# Side-chain substitutions in a minibinder against a DUF3791 protein

Target, a DUF3791 domain-containing protein from Bacteroidota: MMEQDTPIEHVVEYLVACIAMLAEGFGISMRSAYEYLDQFGGLAYLRDGYAVEHLFSLEDAVDHALEVCARNGGPEHEALPRIYAED

Starting binder, 66 residues: MSEFYKEFIEKAKIVLDKSPELKEYGYKMLNKLEKALNAEEPDEKEIIFYYVIVHDIMKDILKKLN

Predicted structure:
Amino acid sequence: MMEQDTPIEHVVEYLVACIAMLAEGFGISMRSAYEYLDQFGGLAYLRDGYAVEHLFSLEDAVDHALEVCARNGGPEHEALPRIYAED
Amino acid sequence: MSEFYKEFIEKAKIVLDKSPELKEYGYKMLNKLEKALNAEEPDEKEIIFYYVIVHDIMKDILKKLN
Repeated sequence: MMEQDTPIEHVVEYLVACIAMLAEGFGISMRSAYEYLDQFGGLAYLRDGYAVEHLFSLEDAVDHALEVCARNGGPEHEALPRIYAED
Repeated sequence: MSEFYKEFIEKAKIVLDKSPELKEYGYKMLNKLEKALNAEEPDEKEIIFYYVIVHDIMKDILKKLN
């Protein structure tokens, strides 16, 4: 593997920027956005794909993460529902 | 600690000082964030968790002040 040239602080800075964009875009709290992304696999997607996804705009990265969340059963619209909504 | 987090922490202190109701809890969370950022082996989820909590506290305070 290539090594650890990407300090965890830079990855987390990117992840919180994505979380903030989602929160602002849907008018929800940062915690709600974080838990939605974490629960439905969007955060893991962004983390695991950091080397590629940070080359896209934040809007594109968030859209990709939302597609992952939707495939994992996450609500897609309507201000994304309550964080602990269960199917 | 990167400048991104230093700026966030300084902004957080300014906002938290405006709310007697949330100041104590807010500083508790902010201190946990600082410790997580300065850990010898920083943990991604720990940093994110405290960051988003502090951010939300700041939003709540600013919303009440408008």

The site is largely helical. The target presents a hydrophobic surface that includes Ile8, Val12, Leu15, Val16, Met30 and Tyr34, together with the charged residues Glu9, Glu13, Arg31, Asp38 and Arg47. The binder lays helix 3 across this surface, while the start of its helix 1 meets the two glutamates.

All structures and outcomes here are computed by a prediction model rather than measured, and real binding may differ. Each mutant is built on and compared with the baseline, the best design so far.

## P42I/K45H

Compared with the baseline, the binder carrying P42I/K45H shows a large predicted loss of affinity. Binder Pro42, in a loop, rests against target Ile8, and binder Lys45, in helix 3, forms a salt bridge with target Asp38. The mutant cannot be placed reliably on the target. Lost loop rigidity, lost charge or both could be responsible.

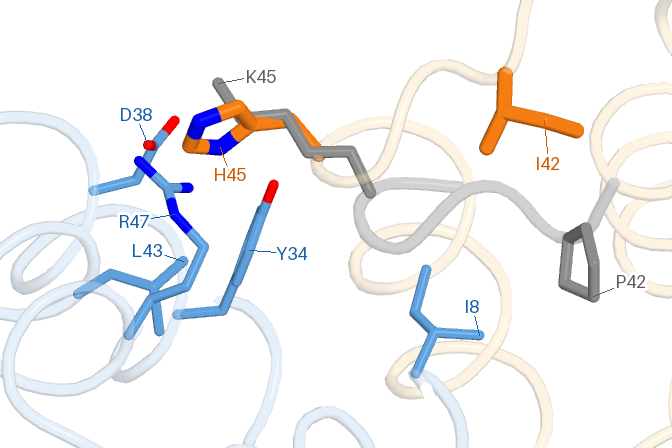
P42I/K45H near target Ile8, Asp38 and Arg47, with old side chains gray, new ones orange and target residues blue. Here and below, any dashes link polar atoms that lie close in one sampled model; the discussion ignores those that don't recur across predictions.

## K18L

With K18L, the modelled complex seems much more loosely bound. Binder Lys18, in helix 1, makes no lasting contact with the target, yet the mutant has no well-defined binding position. The contacts do not explain this result.

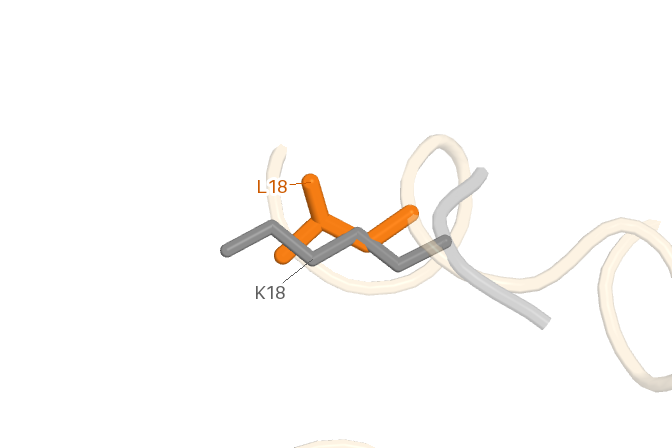
K18L, with no target residue near enough to be drawn.

## K45Y

K45Y is predicted to give a far poorer binder than the baseline. Tyrosine cannot reproduce the salt bridge to target Asp38, and the binder's placement becomes uncertain. This single substitution suggests that the lysine's charge or its slender, flexible shape matters.

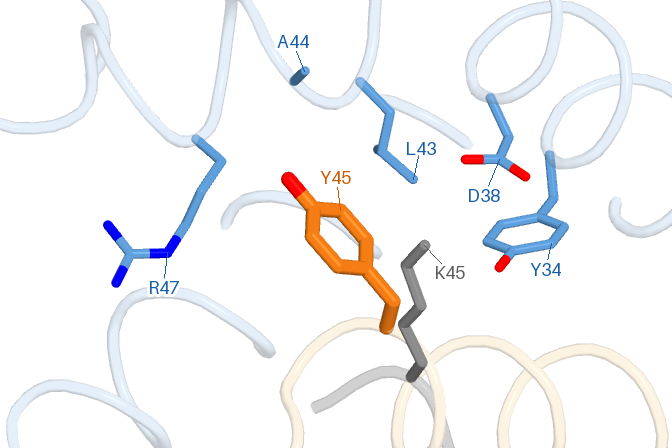
K45Y beside target Tyr34, Asp38, Leu43 and Arg47.

## E44I/I48V

With E44I/I48V, affinity is expected to increase. In binder helix 3, Glu44 touches target Ile8, Val12 and Leu15 and forms a salt bridge with Arg47. Isoleucine gives up that bridge and lies against target Ile8, Val11 and Arg47. At binder position 48, the smaller valine keeps target Leu15 and Tyr34 but trades Val16 for Val12.

Nearby, binder Lys45 gains a backbone hydrogen bond to target Tyr34, which binder Phe49 now touches too. Binder Tyr5 reaches target Val12 but loses its hydrogen bonds to the target backbone, and binder Phe4 leaves target Val16. Helix 3 may sit better on the hydrophobic surface, though neither substitution can be credited alone. Both enter the baseline.

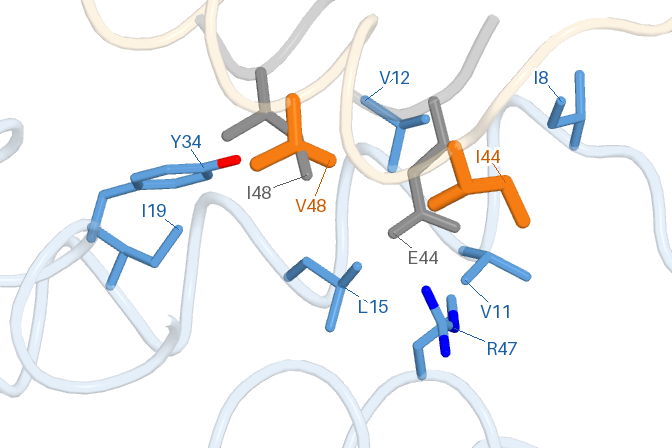
E44I/I48V among target Ile8, Val11, Val12, Leu15, Tyr34 and Arg47.

## F49M/D56V

Applied to this binder, F49M/D56V is predicted to be highly detrimental. In helix 3, binder Phe49 meets target Tyr34, while binder Asp56 touches target Met30 and hydrogen-bonds to the backbone of Arg31. No dependable bound arrangement emerges for the mutant. Valine's side chain cannot accept a hydrogen bond, a plausible cause, although removing the aromatic ring may contribute.

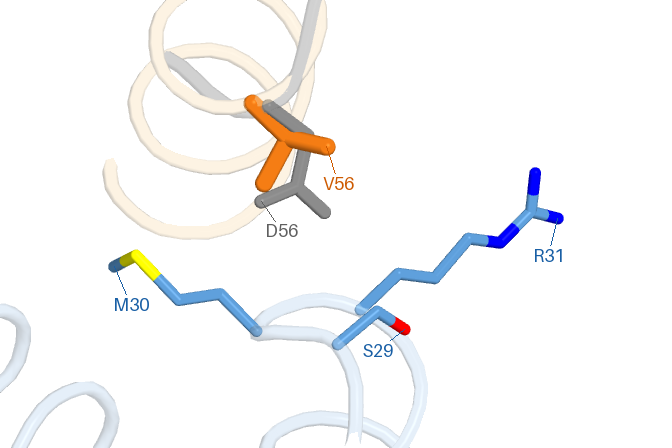
D56V laid onto the earlier design's pose, near target Ser29, Met30 and Arg31.

## Y51M

Set against the baseline, the Y51M mutant has superior predicted binding. Both side chains reach from helix 3 to target Val16, but flexible, nonpolar methionine may fit there more easily than a bulky ring. Consistent with this, binder Val52 gains contact with target Tyr34, and binder Asp56 with target Ser29. Y51M is carried forward.

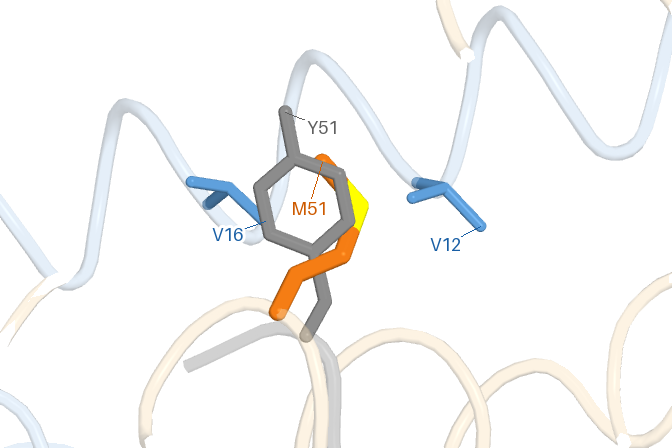
Y51M beside target Val12 and Val16.

## Y5H/V48L

Relative to the baseline, the binder carrying Y5H/V48L shows a large loss of computed affinity. At binder position 5, histidine keeps target Glu9 but loses Val12. Binder Leu48 also loses target Val12, while adding Val16, Ile19 and Leu43. Broader contact need not mean a better fit: leucine may crowd the interface, or the loss may come from replacing the tyrosine.

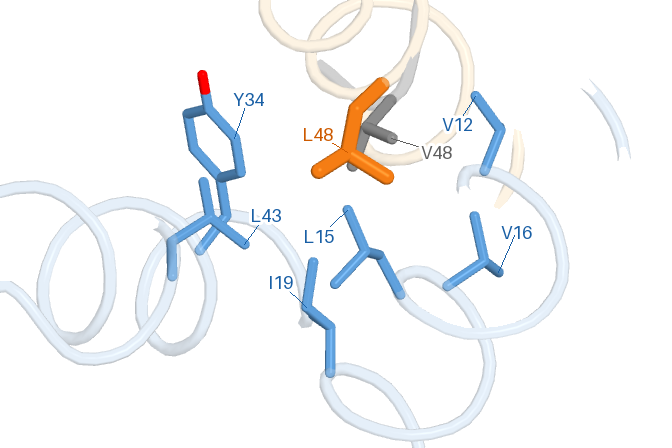
V48L among target Val12, Leu15, Val16, Ile19, Tyr34 and Leu43.

## V52S

With V52S, the modelled complex seems about as tightly bound. Binder Val52 touches target Ile19, Met30, Arg31 and Tyr34, whereas the small, polar serine retains only Met30. The contacts do not explain why this costs so little. The baseline keeps valine.

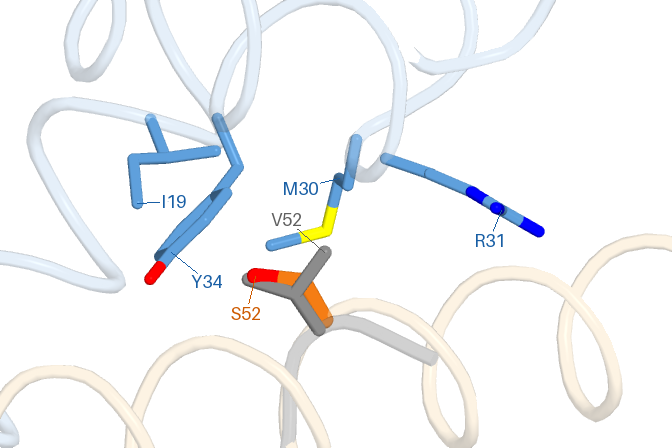
V52S near target Ile19, Met30, Arg31 and Tyr34.

## F4Y/N66Q

F4Y/N66Q is predicted to give a better binder than the baseline. In helix 1, binder Phe4 touches target Glu9 and Glu13, and tyrosine retains only Glu13. The binder's terminal residue 66 makes no persistent target contact in either form. A hydroxyl may suit the acidic surroundings of position 4, but the two effects are not separated. Both substitutions join the baseline.

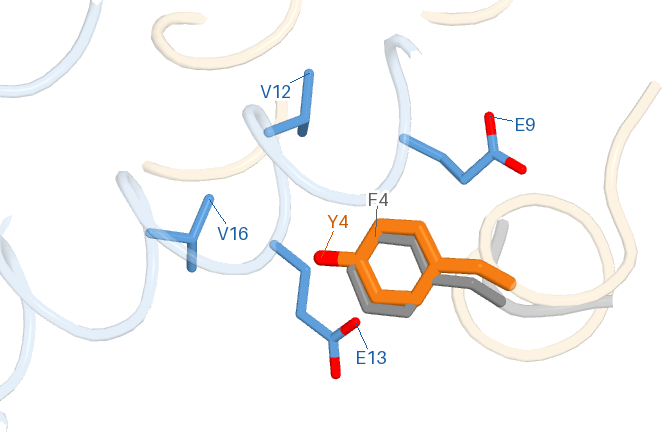
F4Y near target Glu9, Val12, Glu13 and Val16.

## M51Y

With the reversion M51Y, affinity is expected to fall sharply. Tyrosine still touches target Val16, but binder Val52 loses target Tyr34, a contact that appeared with methionine. This supports the inference that a ring at binder position 51 keeps helix 3 from settling closely.

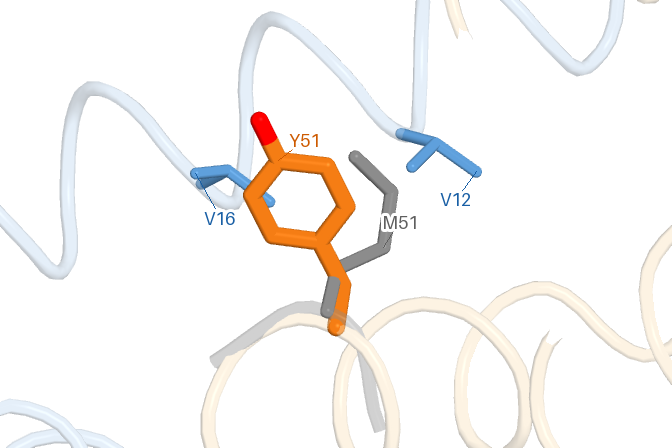
M51Y beside target Val12 and Val16.

## V52N/D56E

V52N/D56E is predicted to be strongly detrimental to binding. Binder Asn52 gains a hydrogen bond to the backbone of target Val16 but gives up Arg31 and Tyr34. Binder Asp56 bonds to the backbones of target Met30 and Arg31, whereas the longer glutamate keeps only the Met30 bond. Either substitution could be at fault, and new contacts elsewhere along helix 3 apparently do not compensate.

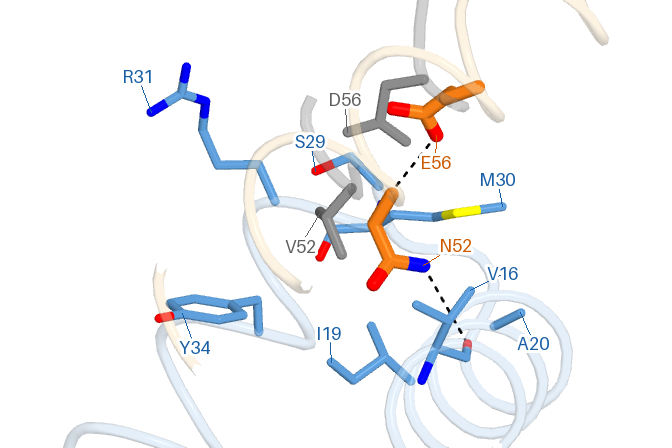
V52N/D56E near target Val16, Ile19, Met30, Arg31 and Tyr34.

## S2Y/F49D

Against the baseline, the S2Y/F49D mutant has far inferior predicted binding. In the binder's opening loop, Ser2 only grazes target Glu9, while tyrosine contacts Glu9 and His10 and hydrogen-bonds to Glu13. Binder Asp49 still meets target Tyr34, but binder Ile53 loses target Arg31. Holding a carboxylate against an aromatic ring may be costly, or the bulky tyrosine may shift the binder.

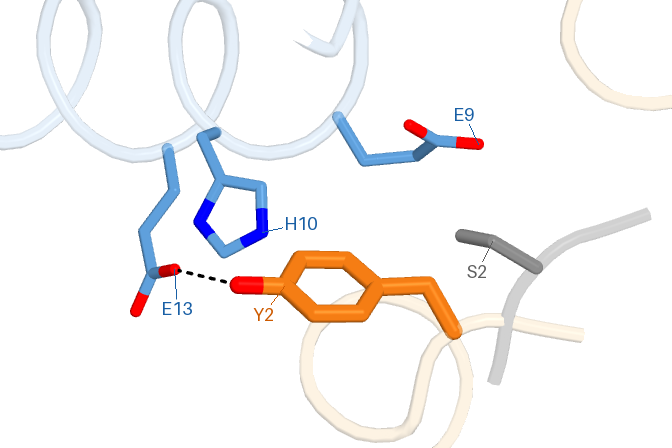
S2Y near target Glu9, His10 and Glu13.

## Y4F/I47L

Compared with the baseline, the binder carrying Y4F/I47L shows a predicted loss of affinity. Binder Phe4 regains target Glu9, and binder Leu47, in helix 3, adds target Ile8 to the existing Val12 contact. The result agrees with a preference for tyrosine at position 4, although the altered branching at 47 could also explain it.

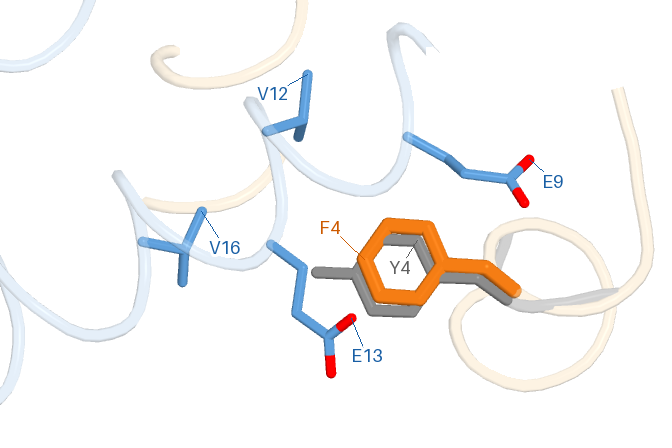
Y4F near target Glu9, Val12, Glu13 and Val16.

## I44Y/D56E

With I44Y/D56E, the modelled complex seems far more loosely bound. Binder Tyr44 keeps target Arg47 and reaches Leu15 but abandons Ile8, Val11 and Val12. Binder Glu56 again lacks the bond to the backbone of target Arg31. Larger side chains may thus spoil the fit at both ends of the contact surface.

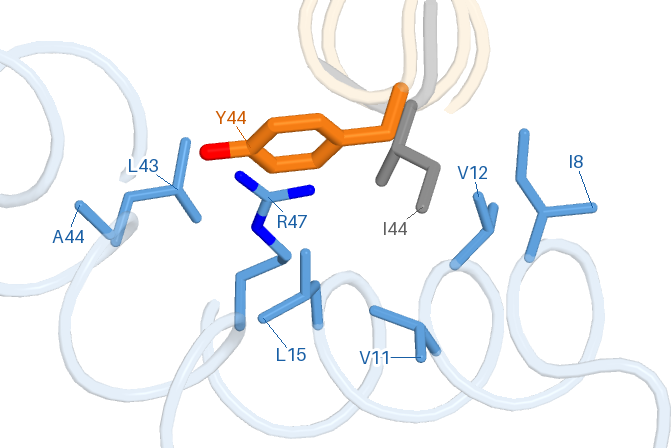
I44Y among target Ile8, Val11, Val12, Leu15 and Arg47.

## F49K

F49K is predicted to leave the binder on par with the baseline. Lysine still lies against target Tyr34, perhaps through its hydrocarbon stem, so an aromatic ring appears dispensable here. Binder Val52 loses target Arg31, while binder Lys45 adds packing against target Asp38. The baseline retains phenylalanine.

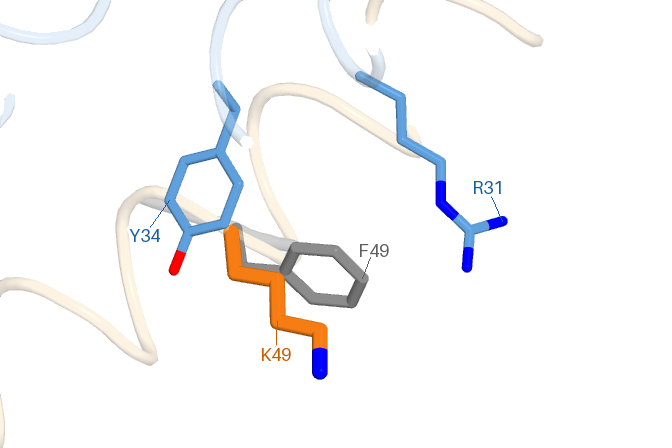
F49K beside target Arg31 and Tyr34.

## P42I/D56A

With P42I/D56A, affinity is expected to decrease greatly. Binder Ile42 makes fuller contact with target Ile8 than proline does, but binder Ala56 loses all sustained contact, including the hydrogen bonds to target Met30 and Arg31. Losing this polar anchor is a likely cause, though removing the loop proline may also matter.

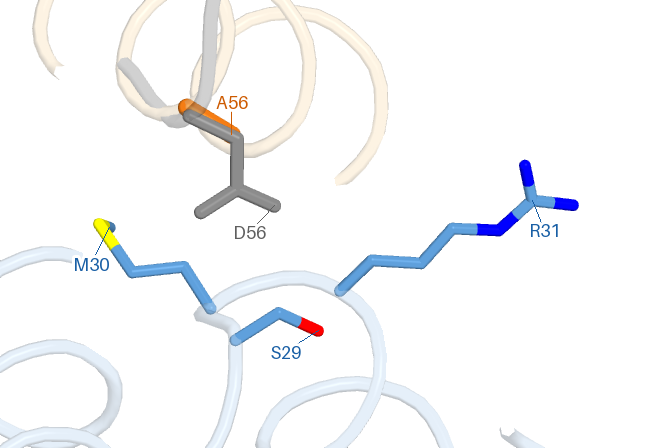
D56A near target Ser29, Met30 and Arg31.

## K59R

Applied to this binder, K59R is predicted to be neutral for binding. The substitution conserves a positive charge in helix 3, and neither side chain consistently reaches the target, which probably explains the tolerance. The baseline keeps lysine.

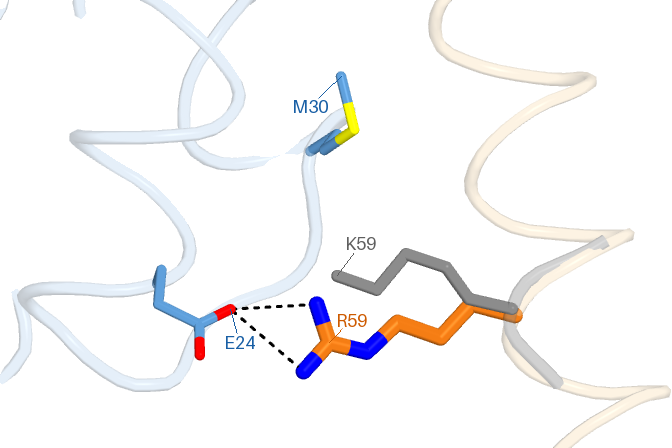
K59R with target Glu24 and Met30.

## Y4R/H55A

Set against the baseline, the Y4R/H55A mutant has inferior predicted binding. Binder Arg4 forms a salt bridge with target Glu13 and touches His10. In helix 3, binder Ala55 still meets target Met30, though it offers less surface than histidine. The new charge pair apparently does not repay the loss of one or both rings.

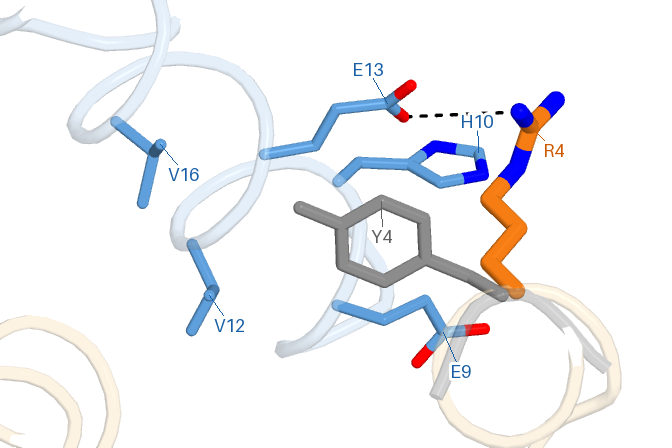
Y4R near target Glu9, His10 and Glu13.

## Y5R/K59R

Relative to the baseline, the binder carrying Y5R/K59R shows a large loss of computed affinity. Binder Arg5 keeps target Glu9 and hydrogen-bonds to the backbone of Ile8, but binder Ile44 loses target Val12. Binder Arg59 merely brushes target Ile28. Because K59R alone is predicted to be neutral, Y5R is the probable cause, perhaps by disturbing nearby hydrophobic packing.

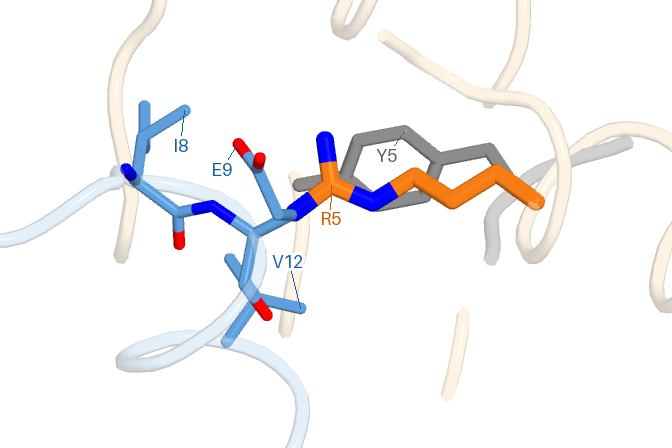
Y5R near target Ile8, Glu9 and Val12.

## The final design: F4Y/E44I/I48V/Y51M/N66Q

The best design overall is predicted to bind far better than the starting binder, and its interface is modelled with confidence.

Final sequence: MSEYYKEFIEKAKIVLDKSPELKEYGYKMLNKLEKALNAEEPDIKEIVFYMVIVHDIMKDILKKLQ

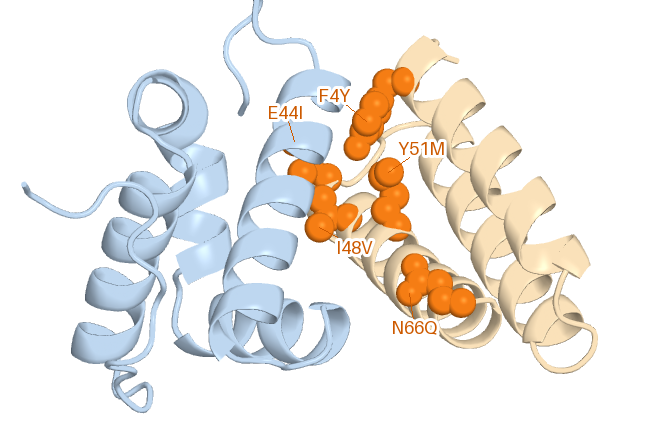
The final complex, with the target pale blue, the binder pale orange and side chains that differ from the start as orange spheres.

## What this target wants from a binder

The predictions favor modestly sized nonpolar side chains along binder helix 3: Ile44 against target Ile8, Val11 and Val12; binder Val48 against target Val12, Leu15 and Tyr34; and binder Met51 against target Val16. The preference for methionine over tyrosine at 51 is the best isolated, since it holds in both directions.

Around this core, they favor binder Lys45 paired with target Asp38, and binder Tyr4 and Tyr5 against target Glu13 and Glu9, respectively. They also favor the short carboxylate of binder Asp56 at the backbone of target Met30 and Arg31, although its replacements all come with a second substitution. Binder positions 49, 52 and 59 tolerate lysine, serine and arginine, respectively.

The predictions argue against tyrosine at binder positions 45 and 51, leucine at 18 and probably arginine at 5. With less certainty, they also disfavor enlarging binder residues 44 and 48 or replacing Asp56, even when new contacts appear elsewhere.